The target is 6-carboxy-5,6,7,8-tetrahydropterin synthase from Planctomycetota.

Target sequence: MYRITVHACFRAEHQLNISGTLEPMHEHDWQVDAAIGGKNLDENGLLFDFNRVKKMLDGAVGGFNDRKLEDCPIFRGKNASAENVAEYIYGTLKPQLPADLRLLYVEVQEAAGCKARYES

Starting nanobody binder, numbered sequentially along its chain: DVQLVESGGGLVQPGGSLRLSCAASGFTFSIGVMGWFRQAPGKEREFIGTILVMFGRTWYAVSEKGRFTISRDNSKNTLYLQMNSLRPEDTAVYYCARLVFVPDRGFVEYWGQGTLVTVSS

Structure prediction before any mutation:
């Protein structure tokens, strides 16, 4: 089985509401990895085009730059935790992949050493 | 050419149930998030809940917990809102929305035209 990984980043603020208590607002350089697996290469020896995956990932996160994540329509009514961000990106990428490819995980880091991963 | 068309609104008695539908076209239905909102007369549009369409994972406004259920049928490109135990306070125009980032276009928030629900004796 072959695996490829693509990386994107964005700078955004978030502010969690923990059991009714609003935490301080934080701004982070968010790091995102998406890993794709499959068994078969195409006629060019590629599992899938890195540029297409990179464009899909950049598209999934491009609206977050210079925003407070909780103000984005997709996080309306919920915390934009690293876990929720990872799940959203996963759900956005998976339908865009060919059926013979598997989205293995999306991993989001909001601060050094602080990662959340969504995998199916 | 995005279209969101709500249906299923109407007059219902207190305590009754109603299922709204939102037929979607012009985009890949399974990508991203859709949601339900409502607007009562003289009030701002109020969030009801969202669904991550691929997985069916839902989130609801706290005030709506337990009475409203969001679902979808990916084969029919249709979003649903099941409303139970309806009260006069639920009288509003109900809107579905697409809440997804589209590459090269930014956030794309599309609204249906709405369907009126009236809860009255």
């Amino acid at each position: 089985m072959y695996r490829i990984t693509v990386h994107a980043c964005f700078r955004a603020e978030h502010q969690l509401n923990i059991s009714g208590t609003l935490e301080p607002m934080h701004e982070h350089d968010w790091q995102v990895d998406a890993a794709i697996g499959g068994k078969n290469l195409d006629e060019n020896g590629l599992l899938f085009d890195f540029n297409r995956v990179k464009k899909m990932l950049d598209g999934a996160v491009g609206g977050f730059n210079d925003r407070k994540l909780e103000d984005c329509p997709i996080f309306r009514g919920k915390n934009a935790s690293a876990e929720n961000v990872a799940e959203y990106i996963y759900g956005t990428l998976k339908p865009q992949l060919p059926a013979d490819l598997r989205l293995l995980y999306v991993e989001v880091q909001e601060a050094a050493g602080c990662k959340a991963r969504y995998e199916s | 050419d995005v279209q969101l068309v709500e249906s299923g609104g109407g007059l219902v008695q207190p305590g009754g149930s109603l299922r709204l539908s939102c037929a979607a076209s012009g985009f890949t239905f399974s990508i991203g998030v859709m949601g339900w909102f409502r607007q009562a007369p003289g009030k701002e549009r109020e969030f009801i809940g969202t669904i991550l369409v691929m997985f069916g994972r839902t989130w609801y406004a706290v005030s709506e917990k337990g009475r409203f259920t969001i679902s979808r049928d990916n084969s029919k490109n249709t979003l649903y809102l099941q409303m139970n135990s309806l009260r006069p306070e639920d009288t509003a125009v109900y809107y579905c929305a697409r809440l997804v980032f589209v590459p090269d276009r930014g956030f794309v928030e599309y609204w249906g035209q709405g369907t009126l629900v009236t809860v009255s004796s």

All structures and outcomes here are model predictions, so experiments might show something different.

## Design 1: V33I

Q: A colleague expects V33I to bind more poorly than the starting design. Is that so?

A: Yes, predicted binding is weaker. The binder's Val33, in CDR1, rests against target Ile74 and Tyr88, whereas the Ile33 variant cannot be placed with confidence. The spot may be too snug for an extra carbon. The starting design remains the current lead.

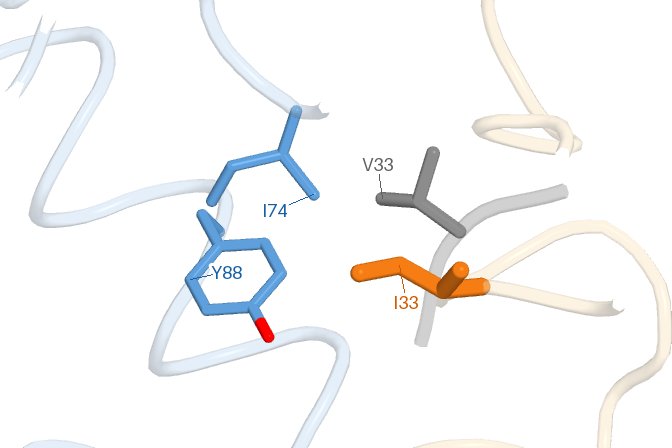
V33I, with the old side chain gray, the new one orange, and target Ile74 and Tyr88 blue. These views use one predicted model apiece and draw its polar contacts as dashes; the text counts only contacts that most of the models share.

## Design 2: F101Q

Q: If F101Q were adopted, would it be worth keeping?

A: No, predicted binding declines. In CDR3, the binder's Phe101 lies over target Gly62 and Gly63; glutamine yields no reliable pose. Glycines leave the backbone exposed, and a flat ring probably covers it better than a flexible amide does.

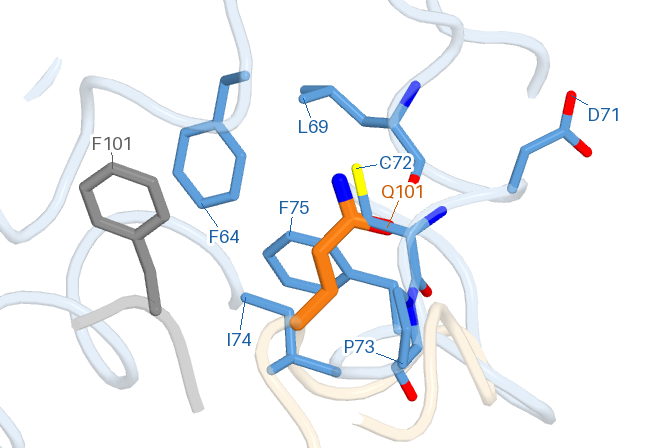
F101Q overlaid on the earlier pose, with target Phe64, Pro73 and Ile74.

## Design 3: E109P

Q: Does E109P gain or lose predicted affinity?

A: It loses predicted affinity. The binder's Glu109, in CDR3, has no steady target contact here, and the variant's placement is uncertain, so contacts do not explain the loss. Proline might distort the loop's backbone.

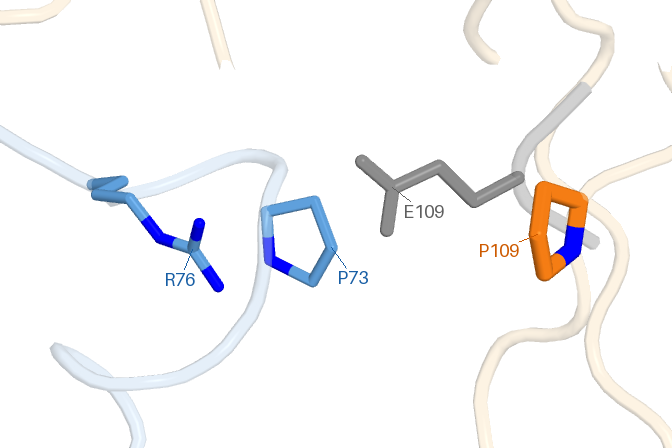
E109P, with target Pro73 and Arg76.

## Design 4: I31D and L52N

Q: Is it true that I31D with L52N is expected to bind more poorly than the current lead?

A: Yes, modelled binding is poorer. The binder's Ile31 (CDR1) touches target Thr92, Pro95 and Gln96, and its Leu52 (CDR2) meets target Glu87 and Gly91. The variant has no dependable pose. Polar replacements may pack poorly on this helical surface, though neither change can be blamed alone.

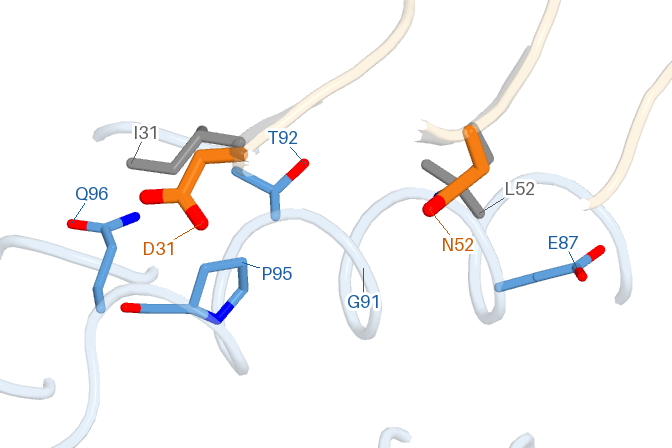
I31D and L52N overlaid on the earlier pose, with target Glu87, Gly91, Thr92, Pro95 and Gln96.

## Design 5: F101T

Q: Would F101T be worth keeping?

A: No, computed binding declines. The binder's Phe101 covers target Gly62 and Gly63, but with threonine the complex is uncertain. As with glutamine, losing the aromatic face is the likely cost.

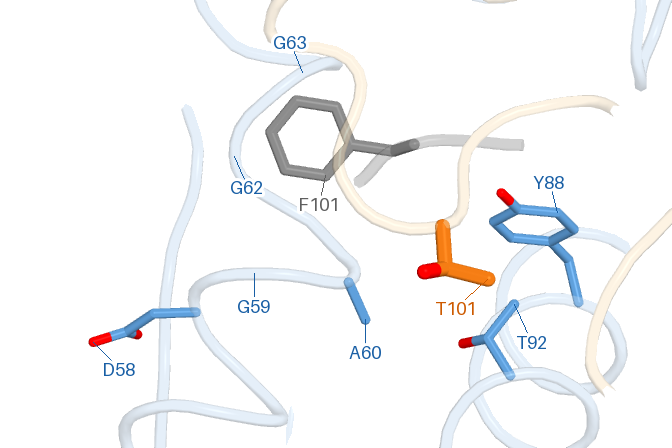
F101T, with target residues including Gly59, Gly62 and Gly63.

## Design 6: R57N

Q: Does R57N raise or lower predicted affinity?

A: It lowers predicted affinity. The binder's Arg57, in CDR2, lies against target Glu87 and forms a salt bridge with it. Asparagine, short and neutral, cannot supply that charge pairing, which may be why no convincing pose emerges.

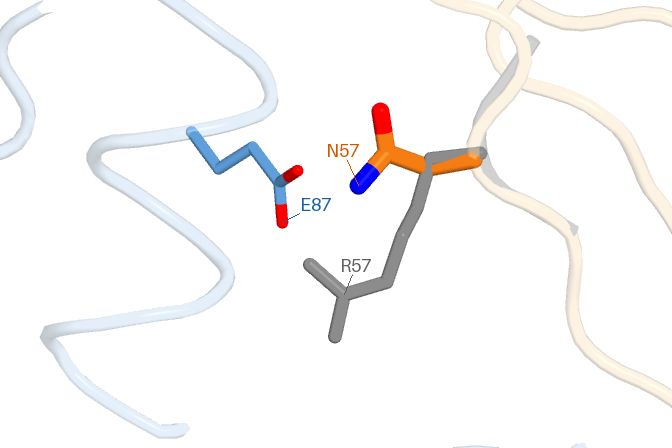
R57N overlaid on the earlier pose, with target Glu87.

## Design 7: F107M

Q: A colleague predicts that F107M binds more poorly than the current lead. Do you agree?

A: Yes, predicted binding is weaker. The binder's Phe107, in CDR3, nestles among target loop residues Gly63, Phe64, Arg67, Cys72 and Pro73. The methionine variant is not reliably placed, suggesting that this patch needs a broad, rigid ring.

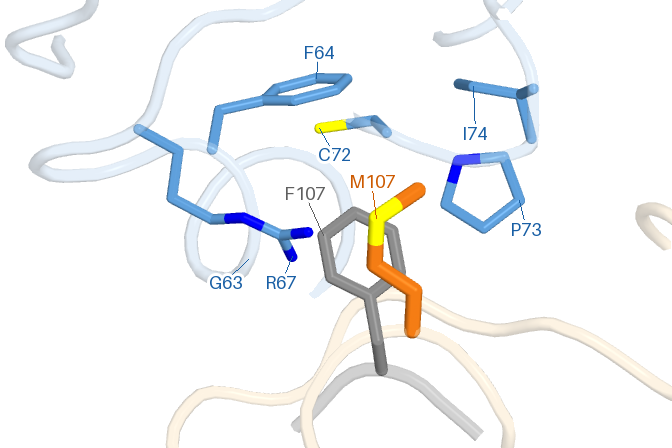
F107M, with target Gly63, Phe64, Arg67, Cys72, Pro73 and Ile74.

## Design 8: F55N and L99M

Q: If F55N and L99M were adopted together, would they be worth keeping?

A: Yes, predicted binding improves greatly, and this becomes the current lead. In CDR2, the binder's Phe55 leans on target Tyr90, Gly91, Lys94 and Tyr118. Asn55 instead hydrogen-bonds to target Glu87 and Tyr118, while its neighbour Met54 gains contact with target Tyr90 and Gly91. In CDR3, Met99 touches target Pro73 just as Leu99 does.

The smaller amide may satisfy polar groups while letting Met54 take over the packing. Because the changes arrive together, however, neither earns sole credit.

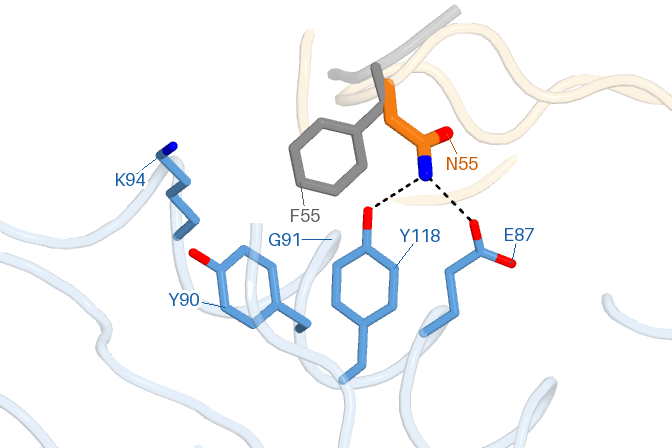
F55N, with target Glu87, Tyr90, Gly91, Lys94 and Tyr118.

## Design 9: L52I

Q: Does L52I gain or lose computed affinity?

A: Computed affinity falls sharply. In the current lead, Leu52 fits against target Glu87 and Tyr88; with isoleucine, the binder's position is in doubt. The two side chains are equal in size but branch differently, so shape probably matters here.

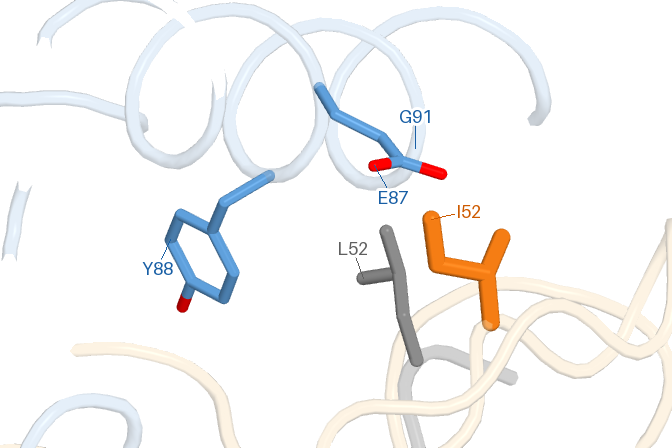
L52I, with target Glu87, Tyr88 and Gly91.

## Design 10: G32N and F107M

Q: Is G32N with F107M expected to bind more poorly than the current lead, as a colleague thinks?

A: Yes, predicted binding is far weaker, with no trustworthy pose. The binder's Gly32, in CDR1, only grazes target Gly91 and Thr92, while its Phe107 contacts target Gly63, Arg67, Cys72, Pro73 and Ile74. F107M is unfavorable alone in design 7; Asn32 may add crowding, but its share is unknown.

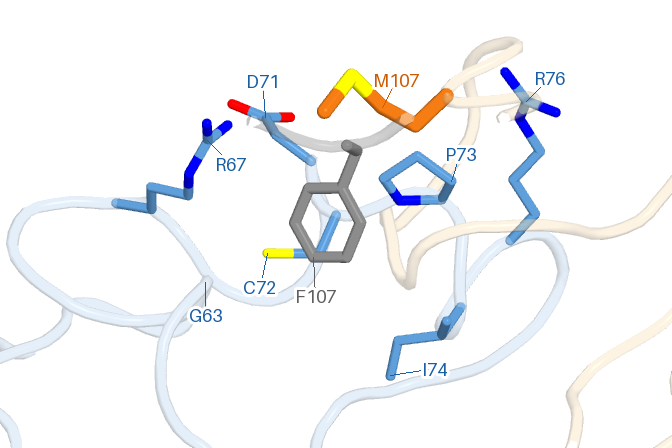
F107M overlaid on the earlier pose, with target Gly63, Arg67, Cys72, Pro73 and Ile74.

## Design 11: L52D

Q: Would L52D be worth adopting?

A: No, modelled binding declines steeply. The binder's Leu52 sits against target Glu87 and Tyr88, and aspartate gives no credible arrangement. Losing leucine's fit is again the likely cause, perhaps compounded by a negative charge beside Glu87.

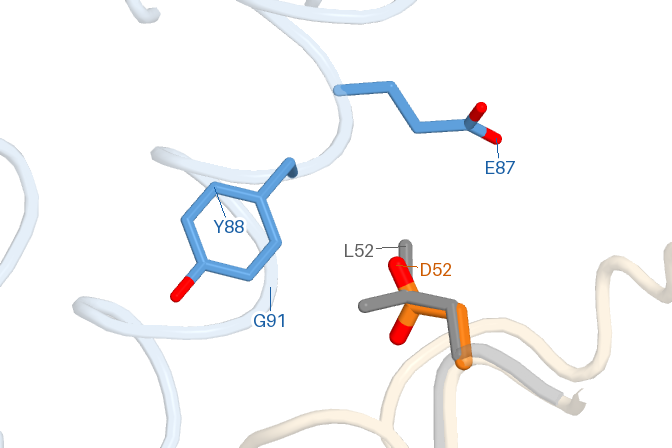
L52D overlaid on the earlier pose, with target Glu87, Tyr88 and Gly91.

## Design 12: F101Y

Q: Does F101Y gain or lose predicted affinity?

A: It gains predicted affinity and becomes the current lead. The binder's Tyr101 keeps phenylalanine's contacts with target Gly62 and Gly63 and adds a hydrogen bond to the Gly62 backbone. Exposed backbone seems to suit a flat ring that also carries a polar group.

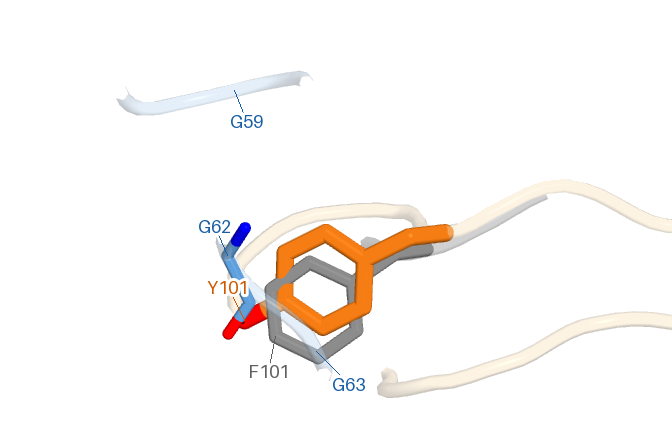
F101Y, with target Gly59, Gly62 and Gly63.

## Design 13: G32Q

Q: A colleague expects G32Q to bind more poorly than the current lead. What is your opinion?

A: I agree: computed binding is much weaker. The binder's Gly32 just brushes target Gly91 and Thr92, and the glutamine variant cannot be positioned reliably. Such light contact explains little, but there may be no room for a side chain, or the loop may need glycine's flexibility.

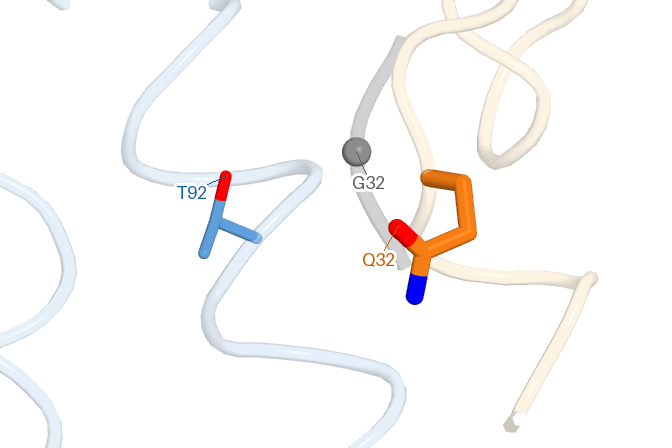
G32Q overlaid on the earlier pose, with target Thr92.

## Design 14: F107W

Q: If F107W were adopted, would it be worth keeping?

A: Yes, predicted binding improves, making this the current lead. Like phenylalanine, the binder's Trp107 contacts target Gly63, Phe64, Cys72, Pro73 and Ile74. It gives up target Arg67 but hydrogen-bonds to the Gly63 backbone. The indole probably helps by combining a broad aromatic face with an NH donor.

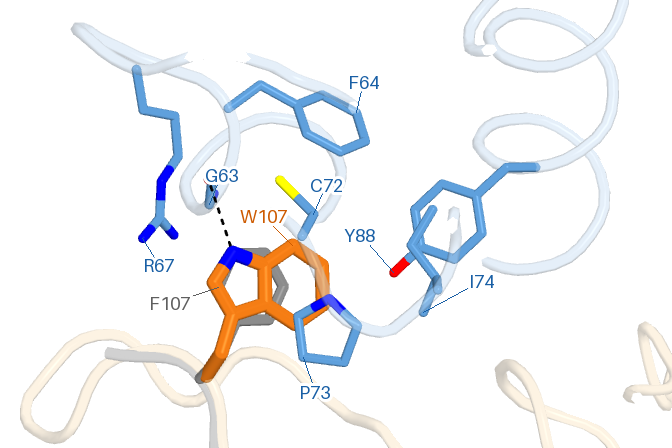
F107W, with target Gly63, Phe64, Arg67, Cys72, Pro73 and Ile74.

## Design 15: R57W and E109L

Q: Does R57W with E109L gain or lose modelled affinity?

A: Modelled affinity drops heavily. In the current lead, Arg57 forms a salt bridge with target Glu87 and a hydrogen bond with target Asn84, while Glu109 now forms a salt bridge with target Arg76. The variant's pose is uncertain. Removing both charges plausibly explains the loss, though their contributions cannot be separated.

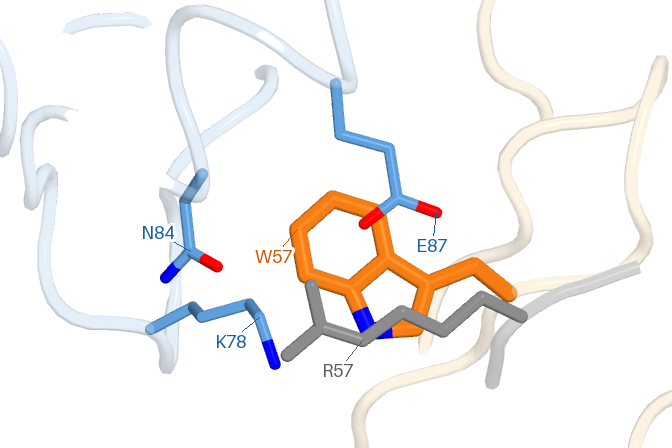
R57W, with target Lys78, Asn84 and Glu87.

## Design 16: S30T

Q: Is it true that S30T is expected to bind more poorly than the current lead?

A: No, predicted binding is comparable, and the change is not carried forward. Serine and threonine at this CDR1 position both touch target Pro95, so the extra methyl group apparently adds little.

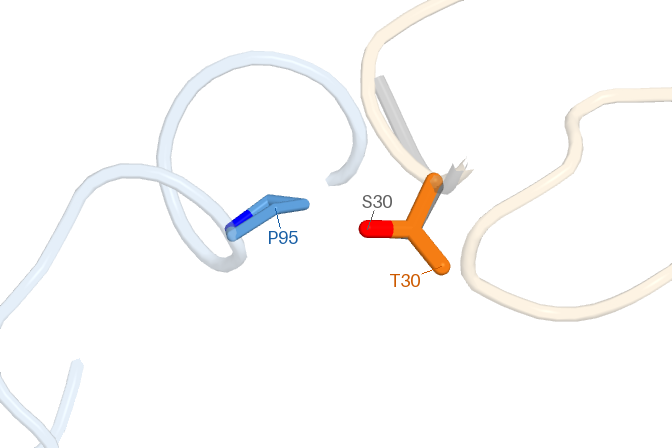
S30T, with target Pro95.

## What the predictions favor

Design 14 is the best overall, carrying F55N, L99M, F101Y and F107W. Its interface is confidently modelled, and it is predicted to bind far better than the start.

Final sequence: DVQLVESGGGLVQPGGSLRLSCAASGFTFSIGVMGWFRQAPGKEREFIGTILVMNGRTWYAVSEKGRFTISRDNSKNTLYLQMNSLRPEDTAVYYCARMVYVPDRGWVEYWGQGTLVTVSS

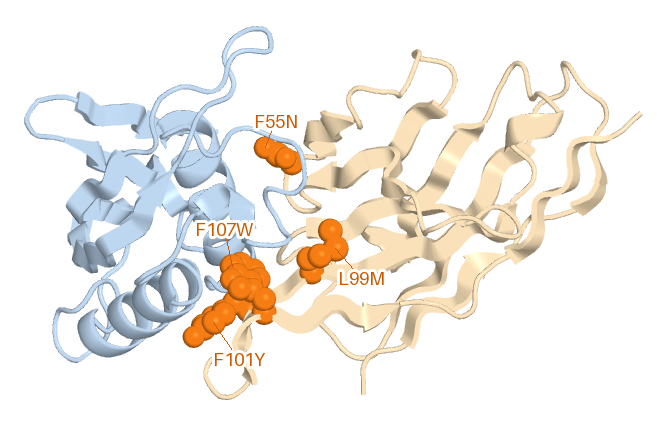
The final complex, with the target pale blue, the binder pale orange and side chains that differ from the start as orange spheres.

Against the target's Gly62, Gly63 and nearby loops, the predictions favor aromatic rings that can hydrogen-bond to backbone: tyrosine at binder position 101 and tryptophan at 107. Along the target's helical face, they favor hydrophobic packing from binder Ile31, Val33, Leu52 and Met54, with glycine at 32. Binder Asn55, bonding to target Glu87 and Tyr118, is supported together with Met99. Binder Arg57 and Glu109 supply charges complementary to target Glu87 and Arg76, while position 30 accepts serine or threonine.

In the binder, the predictions argue against removing the rings at 101 or 107, adding bulk at 32 or 33, reshaping or charging Leu52, and giving up Arg57 or Glu109.